Engineer: The target is a solute-binding protein family 3/N-terminal domain-containing protein from Gammaproteobacteria, possibly just one domain of it.

Target sequence: MILIAGCLRFITQTDQLAYIRKRGCLRIGTPGDYHSLSYFDGDMFSGYDIDIASYLAEQLGVKVEWVLTERQALVSGLYSGQFDIAMGGIPRSVSGQYDVEQTQGYLTFRHVLMVTADNQPRFGRFEQINRPEVKIGVHVGQIYQTLAEQHFPAATIVPFENYLNMPLAVYAGQIDVMMTETPSAQFYQMTESPLIAIRELAQSGPHQFSYLLPLGQQRLLNMVNLILDDIKLKGIERQLMVKHGLHQPFELNAPDSRSV

The starting binder is a 123-residue nanobody: EVQLLESGGGEVQPGGSLRLSCAASGFTFRNLSSSWYRQAPGKQREWVSVIKIDGGTRYAESVKGRFTISRDNAKNTLYLQMSSLRAEDTAVYYCVRLVKYVVGGTFKFDSYWGQGTLVTVKP

Predicted starting complex, target first:
Amino acid sequence: MILIAGCLRFITQTDQLAYIRKRGCLRIGTPGDYHSLSYFDGDMFSGYDIDIASYLAEQLGVKVEWVLTERQALVSGLYSGQFDIAMGGIPRSVSGQYDVEQTQGYLTFRHVLMVTADNQPRFGRFEQINRPEVKIGVHVGQIYQTLAEQHFPAATIVPFENYLNMPLAVYAGQIDVMMTETPSAQFYQMTESPLIAIRELAQSGPHQFSYLLPLGQQRLLNMVNLILDDIKLKGIERQLMVKHGLHQPFELNAPDSRSV
Amino acid sequence: EVQLLESGGGEVQPGGSLRLSCAASGFTFRNLSSSWYRQAPGKQREWVSVIKIDGGTRYAESVKGRFTISRDNAKNTLYLQMSSLRAEDTAVYYCVRLVKYVVGGTFKFDSYWGQGTLVTVKP
Repeated sequence: MILIAGCLRFITQTDQLAYIRKRGCLRIGTPGDYHSLSYFDGDMFSGYDIDIASYLAEQLGVKVEWVLTERQALVSGLYSGQFDIAMGGIPRSVSGQYDVEQTQGYLTFRHVLMVTADNQPRFGRFEQINRPEVKIGVHVGQIYQTLAEQHFPAATIVPFENYLNMPLAVYAGQIDVMMTETPSAQFYQMTESPLIAIRELAQSGPHQFSYLLPLGQQRLLNMVNLILDDIKLKGIERQLMVKHGLHQPFELNAPDSRSV
Repeated sequence: EVQLLESGGGEVQPGGSLRLSCAASGFTFRNLSSSWYRQAPGKQREWVSVIKIDGGTRYAESVKGRFTISRDNAKNTLYLQMSSLRAEDTAVYYCVRLVKYVVGGTFKFDSYWGQGTLVTVKP
């Protein structure tokens, strides 16, 4: 008898893919705070994730709409239906799968430490970084906090919710070291910035990013993954990686920095 | 609220000079550093210069020796003196202020950006 009520409840579950097509737009929640992936300049969005989102919408026969969303609000925004997919350089993890659906991985990355070039002599060795007075800026999230604490248990870890503020804090001398990801480090080394990558965190990778969908939206997940596979097959993924400077191997700028 | 307003942009011949200003107004806030960024057509924003709260300055390599950042704390105004201007200096220039505040006993950092002022160096 209870099974009848349970069966009716399962029948009434929402199909987000059907809603997207009926509504005629794909809504993307993103913080716009990650150069080369999802960057908001105050007027327009640009980056690899932005181009992928536009391609997804085109393949679904719908328009794209952008929802500027702080990183700490991406999961809650999915649950409340403010947008359909969250994007912006979000690490793929087993633990994350308990809270959201994650697409197949894209872009392989590793964790790196960056400093200003004039500060490089102060931080050439592990022992010089692992000190209580050394402030290490990290991306917000338990994954980043845990990684930094495992490698530098004596240092002071400072989380950043808006990733564009980390370089500003380094320039201001409010943090000494910036722990970031290879796509971000590549951007800062390729532009007019005082930042150099001095160390890759050994044994910390490789990792991939994913896009996030509401928990339980399996039809939408299957469709997105199908399109992402098709992008790889057609060479579109490679074209977009080249467009955004993501195709070349990352290289460090400091001597003797192959280990932690 | 906090507002940053750039001025002093315009057209200039190569080798010329301009002085950009950035006036801040609004609430009291903690200003840790002040910076200039620029965005050329078809490019992403790039850092130009910073002046730290202790007065220390830093410059992008492409502008060293040509640009000077300064501030007048009494007027709450940031300056960028630009000289020996080149065509590649053509961009919208933004002033930026980094602030630190406490939320729930934890330090947080935020930034305020102006709307930008256009500098055009004629070919």

How does it sit on the target?

Analyst: Every complex here is a computed model, and every binding outcome is a prediction, not a measurement. Numbering runs sequentially along each chain, without an antibody scheme.

The binder's CDR3 loop sets Leu98 against the target's helical Leu168 and Ala169, and Phe109 against target Val158, Phe160 and Gln174. Binder Ser111 and the Phe109 backbone both hydrogen-bond to target Asn165. CDR1 and CDR2 gather around target Tyr171, Ala172 and Gln174, while framework Tyr37 and Trp47 meet target Leu168 and Tyr171, respectively. Salt bridges join binder Arg58 to target Asp118 and binder Lys108 to target Glu161.

Engineer: Each trial is compared with the baseline, the best design so far. How does Lys52Leu in CDR2 compare?

Analyst: It is predicted to underperform the baseline. Lys52 rests against target Ala172, and with leucine the binder has no reliable placement. Alanine would seem a reasonable partner for leucine, so lysine's reach or charge may matter here.

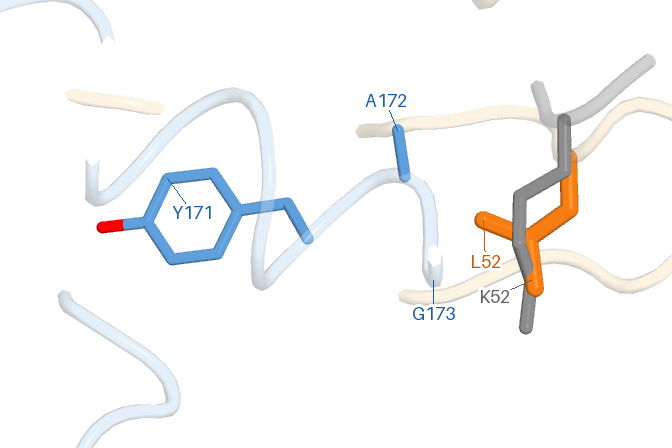
Lys52Leu near target Tyr171, Ala172 and Gly173, with the old side chain gray, the new one orange and target residues blue. Each close-up shows one of several predicted models, with close polar atoms joined by dashes; some don't hold up in repeat predictions, and the text doesn't count them.

Engineer: Is complex formation favored or disfavored by Arg58Ile, also in CDR2?

Analyst: Disfavored, according to the prediction. Arg58 lies against target Thr116 and pairs with target Asp118. The variant's pose is uncertain, but short, neutral isoleucine cannot make that salt bridge, which plausibly explains the loss.

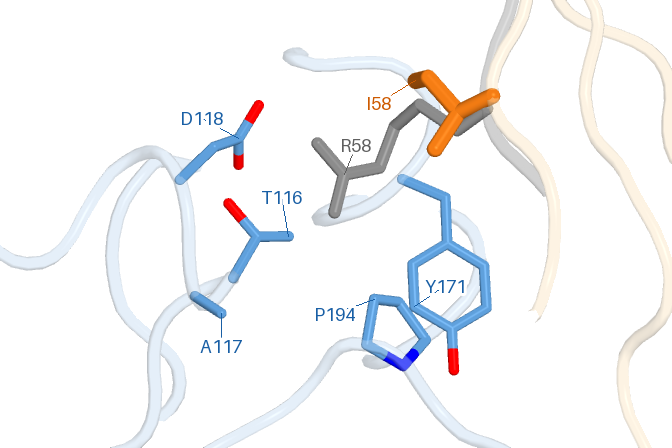
Arg58Ile laid onto the baseline pose, near target Thr116, Asp118 and Tyr171.

Engineer: True or false: the Leu98Tyr variant, altered in CDR3, binds about as well as the baseline.

Analyst: False; it is predicted to bind far worse. Leu98 fits against target Leu168 and Ala169, whereas tyrosine yields no convincing arrangement. Its larger ring may not fit so close to the helix.

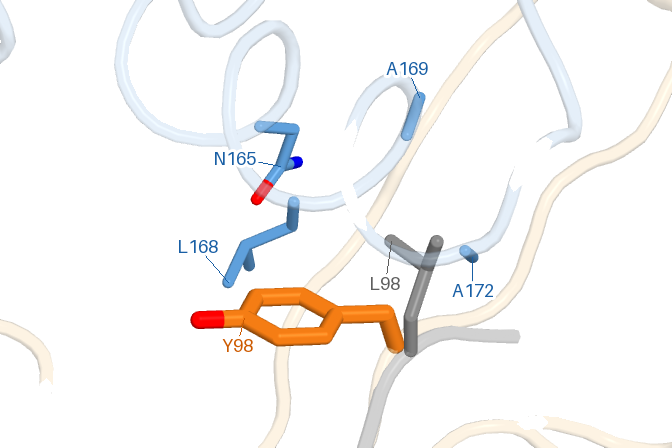
Leu98Tyr superimposed on the baseline pose, beside target Asn165, Leu168 and Ala169.

Engineer: Is Ser33Ile + Val96Ala predicted to be an improvement?

Analyst: No, a step backward. Ser33 in CDR1 contacts target Ala172, and Val96 in CDR3 only grazes target Leu168. The variant's contacts cannot be assigned reliably. Crowding at 33 or lost bulk at 96 could be responsible, and this trial does not separate them.

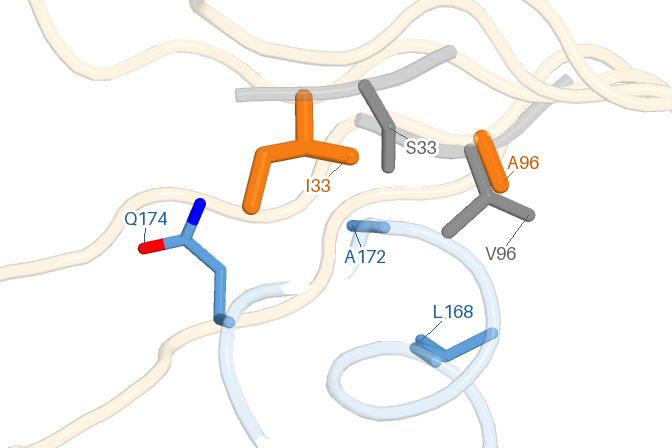
Ser33Ile + Val96Ala with target Leu168, Ala172 and Gln174.

Engineer: Classify binding with Leu98Asp as increased, decreased or unchanged.

Analyst: Decreased, by a large predicted margin. The leucine's contact with target Leu168 and Ala169 gives way to an unsettled pose. Aspartate would bring a charge to a nonpolar patch, probably shedding water with no compensating partner.

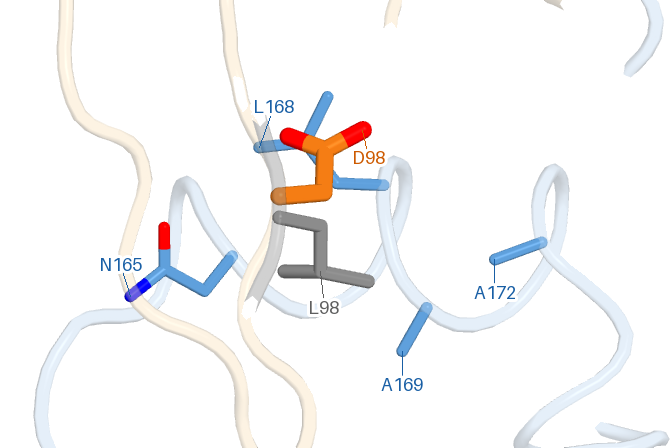
Leu98Asp laid onto the baseline pose, near target Asn165, Leu168 and Ala169.

Engineer: Does Leu98Ile weaken or strengthen the association?

Analyst: It greatly weakens the modelled association, and no dependable fit against target Leu168 and Ala169 emerges. Isoleucine matches leucine in size and is similarly hydrophobic, but branches nearer the backbone. Together with the tyrosine and aspartate results, this suggests the position needs leucine's particular shape.

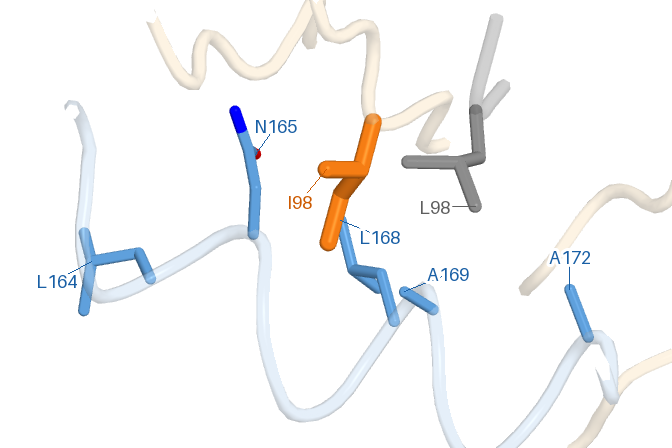
Leu98Ile overlaid on the baseline pose, with target Leu164, Leu168 and Ala169.

Engineer: Evaluate Ser111Gln, further along CDR3.

Analyst: It is expected to fall far short of the baseline. Ser111 hydrogen-bonds to target Asn165, while the variant has no well-defined pose. Glutamine can form hydrogen bonds too, but its longer side chain may overshoot so close a partner.

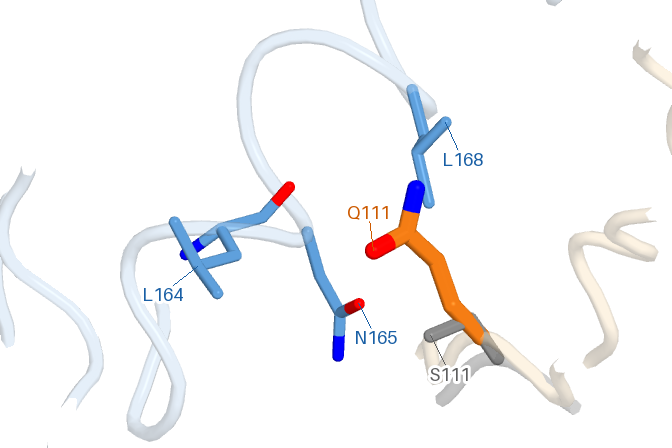
Ser111Gln laid onto the baseline pose, beside target Leu164, Asn165 and Leu168.

Engineer: Does Leu32Ile + Leu98Ile favor or disfavor complex formation?

Analyst: It strongly disfavors it in the prediction. Leu32 in CDR1 leans on target Gln174, and Leu98 on the target helix; with both replaced, the placement is unreliable. Leu98Ile is very costly alone, so this says little about isoleucine at 32.

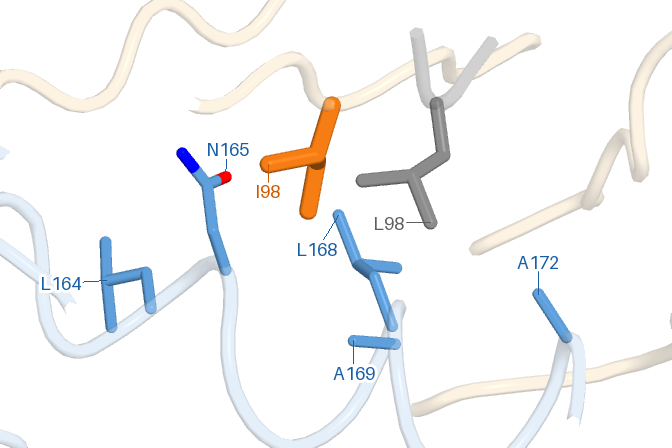
The Leu98Ile replacement superimposed on the baseline pose, near target Leu168, Ala169 and Ala172.

Engineer: The Ser111Leu variant and the baseline bind about equally. True or false?

Analyst: False; computed binding is far worse, with no trustworthy pose. Leucine's side chain cannot keep serine's hydrogen bond to target Asn165. Since polar glutamine also fares badly, small size probably matters here, perhaps along with the hydroxyl.

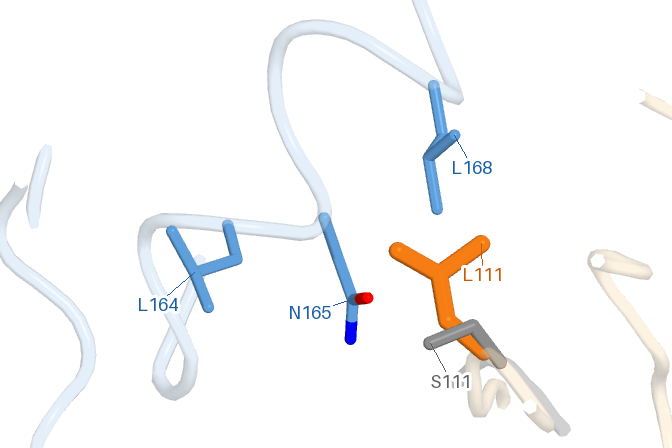
Ser111Leu overlaid on the baseline pose, with target Leu164, Asn165 and Leu168.

Engineer: Is Leu32Ala expected to improve on the baseline?

Analyst: Yes, greatly, and it becomes the new baseline. Alanine gives up leucine's contact with target Gln174 and makes no lasting one itself, and binder Ser33 eases off target Ala172. Elsewhere, binder Arg58 gains a hydrogen bond to the backbone of target Val170, binder Ser62 gains one to target Glu192, and binder Val96 settles against target Leu168. Removing bulk may let the whole nanobody seat better.

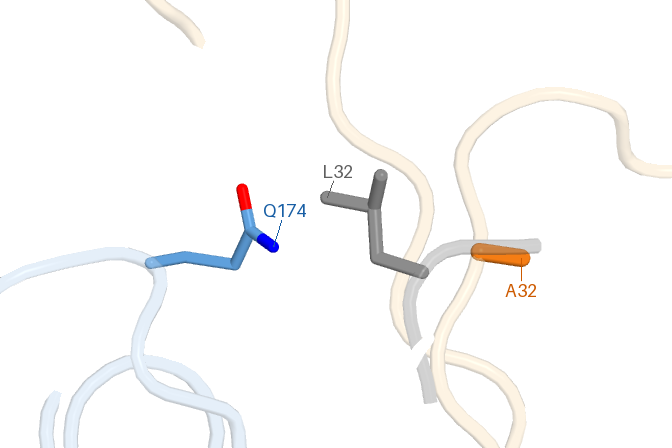
Leu32Ala beside target Gln174.

Engineer: Is binding increased, decreased or unchanged by Ala32Ser + Thr106Ile?

Analyst: Predicted binding is increased, and both replacements carry forward. Position 32 stays without a stable target contact. In CDR3, Thr106 has none either, but Ile106 rests on Pro159 in a target strand, and binder Ala60 now meets target Glu192. Isoleucine suits proline's nonpolar ring, though neither replacement can be credited alone.

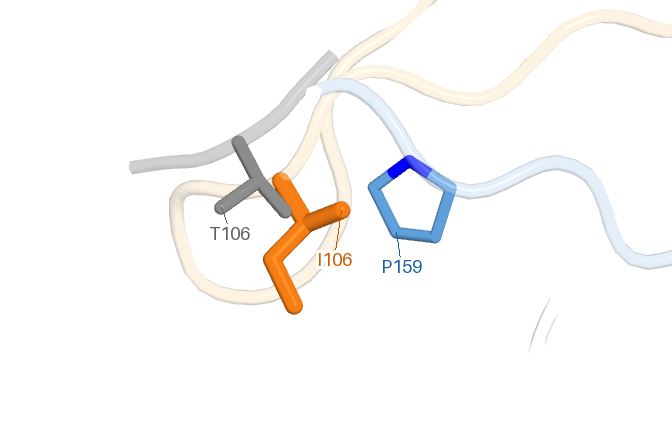
Thr106Ile beside target Pro159.

Engineer: Does Ser33Tyr weaken or strengthen the association?

Analyst: It weakens it sharply in the prediction. Ser33 only brushes target Ala172, while tyrosine presses against that residue and target Gln174, hydrogen-bonding to the latter. Binder Lys108 and Trp113 also gain packing. However, binder Trp47, Val50 and Lys52 lose theirs against target Pro194, Tyr171 and Ala172, respectively. The ring may earn local contacts by displacing a more valuable part of the interface.

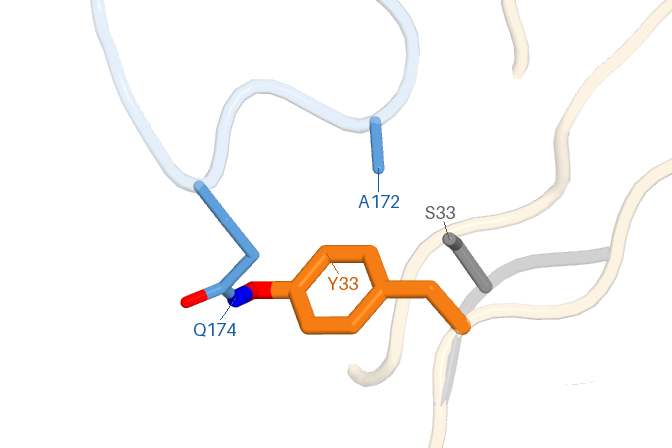
Ser33Tyr with target Ala172 and Gln174.

Engineer: How does Val96Thr + Phe109Tyr compare with the baseline?

Analyst: It probably underperforms, going by the prediction. Either residue at 96 only skims target Leu168. Tyr109 keeps phenylalanine's contacts with target Phe160 and Gln174 and its backbone bond to target Asn165, but trades target Ala169 for Val158. Both replacements add a hydroxyl near nonpolar surface, which may be unfavorable, but their shares of the loss are unknown.

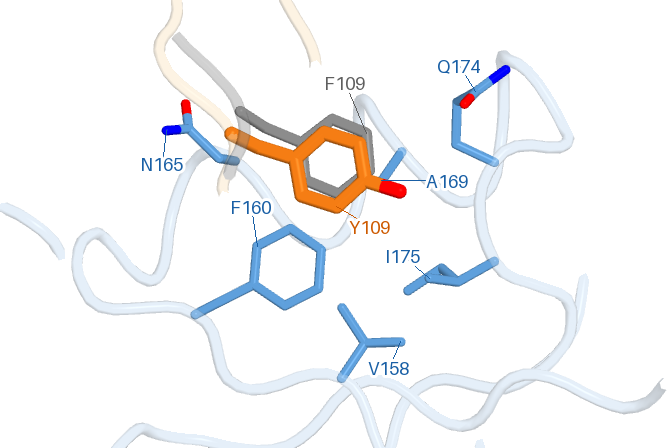
Phe109Tyr among target Val158, Phe160, Asn165, Ala169 and Gln174.

Engineer: Is complex formation favored or disfavored by Phe109Leu?

Analyst: Heavily disfavored in the model. Leucine retains the contacts with target Phe160, Gln174 and Asn165 but loses Ala169. Hydrogen bonds appear elsewhere, to target Gln174 and Ser193, while binder Arg45 loses its bond to the backbone of target Asp41. Binder Trp47 and Val50 also part from target Pro194 and Tyr171. The phenyl ring may fill this site in a way that steadies the wider interface.

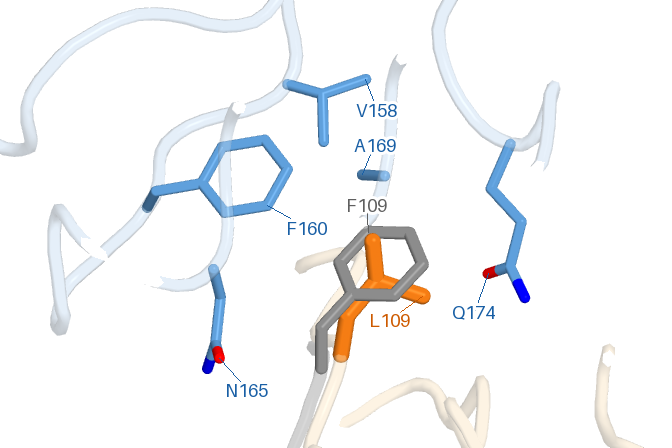
Phe109Leu among target Phe160, Asn165, Ala169 and Gln174.

Engineer: True or false: Val99Tyr in CDR3 leaves binding about equal to the baseline's.

Analyst: True, predicted binding is about equal, so the baseline keeps valine. Neither side chain engages the target consistently, which probably explains why this position tolerates a ring when neighboring position 98 does not.

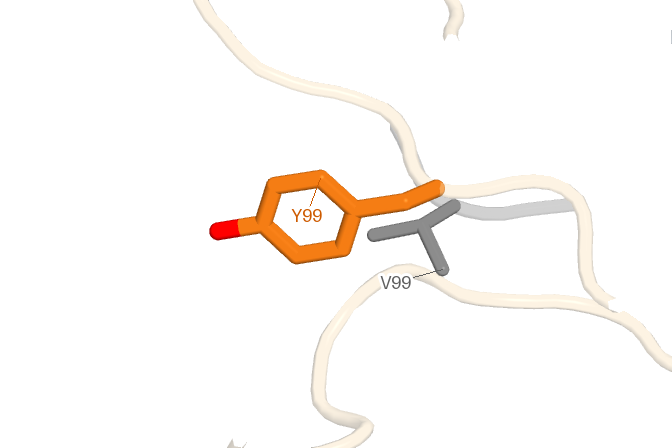
Val99Tyr, with no target residue close enough to be drawn.

Engineer: Is Arg58Glu predicted to be an improvement?

Analyst: No, a large step backward. In this baseline, Arg58 forms its salt bridge with target Asp118 and hydrogen-bonds to target Thr116 and the backbone of target Tyr171. Glutamate loses these and puts a negative charge near Asp118. Repulsion likely contributes, although the earlier isoleucine result suggests that losing arginine is costly in itself.

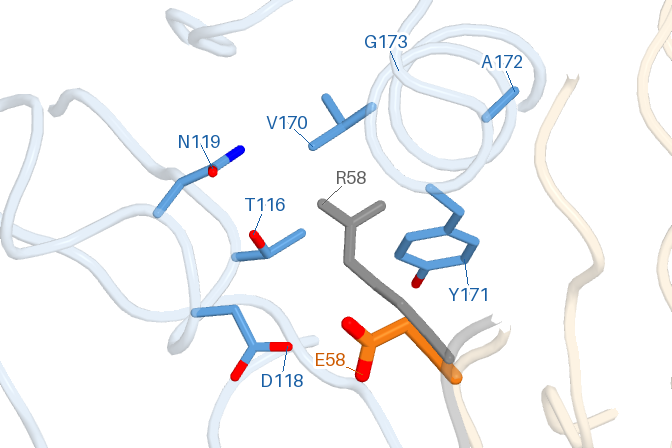
Arg58Glu near target Thr116, Asp118 and Tyr171.

Engineer: Classify the effect on binding of Phe107Glu, in CDR3.

Analyst: Predicted binding is increased, and the replacement is kept. Phe107 lies against Lys135 on a target strand, and glutamate turns that contact into a salt bridge. Binder Trp47 gains a backbone hydrogen bond to target Ser193, and binder Trp113 meets target Leu168. On the other hand, binder Lys100 approaches the like-charged Lys135, and the same Arg45, Trp47 and Val50 contacts disappear as with Phe109Leu. The new charge pair plausibly outweighs these costs, and those lost contacts evidently do not decide an outcome by themselves.

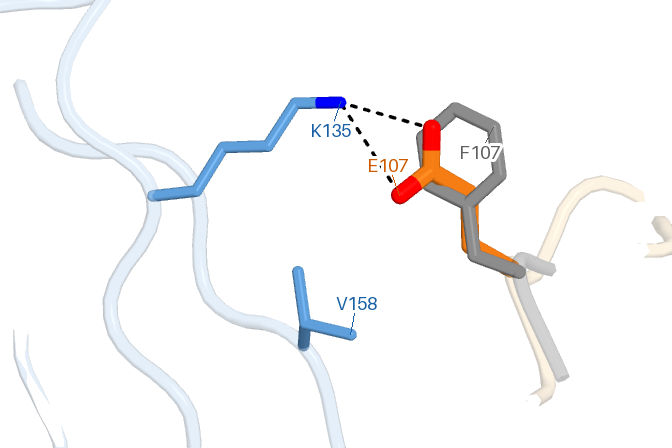
Phe107Glu with target Lys135 and Val158.

Engineer: Which design is best overall?

Analyst: The one carrying Leu32Ser + Thr106Ile + Phe107Glu relative to the start. It is predicted to bind far better than the starting design, and its interface is modelled with confidence.

Its sequence: EVQLLESGGGEVQPGGSLRLSCAASGFTFRNSSSSWYRQAPGKQREWVSVIKIDGGTRYAESVKGRFTISRDNAKNTLYLQMSSLRAEDTAVYYCVRLVKYVVGGIEKFDSYWGQGTLVTVKP

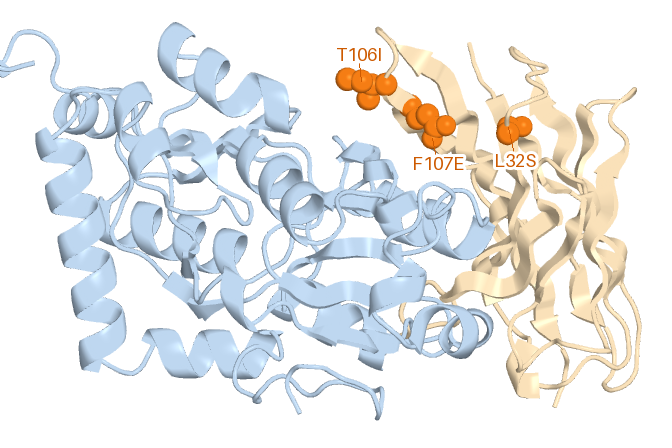
The whole final complex, with the target pale blue, the binder pale orange and the side chains that differ from the start as orange spheres.

Engineer: What does this target want from a binder?

Analyst: The predictions favor a close fit around the target helix bearing Asn165, Leu168 and Ala169. On the binder, that means leucine at 98, a small serine at 111 for the hydrogen bond, and phenylalanine at 109 reaching target Phe160. Around that core they favor complementary charges, with binder Arg58 facing target Asp118 and binder Glu107 facing target Lys135. They also prefer lysine to leucine at binder position 52 and a small residue at 32. Isoleucine at 106 may help against target Pro159, though it only appears alongside another replacement.

The predictions argue against reshaping or charging binder position 98, enlarging 33 or 111, exchanging the ring at 109 for leucine, and removing the positive charge at 58. Binder position 99 appears more forgiving. In CDR1, leaving room seems to be worth more than adding contacts.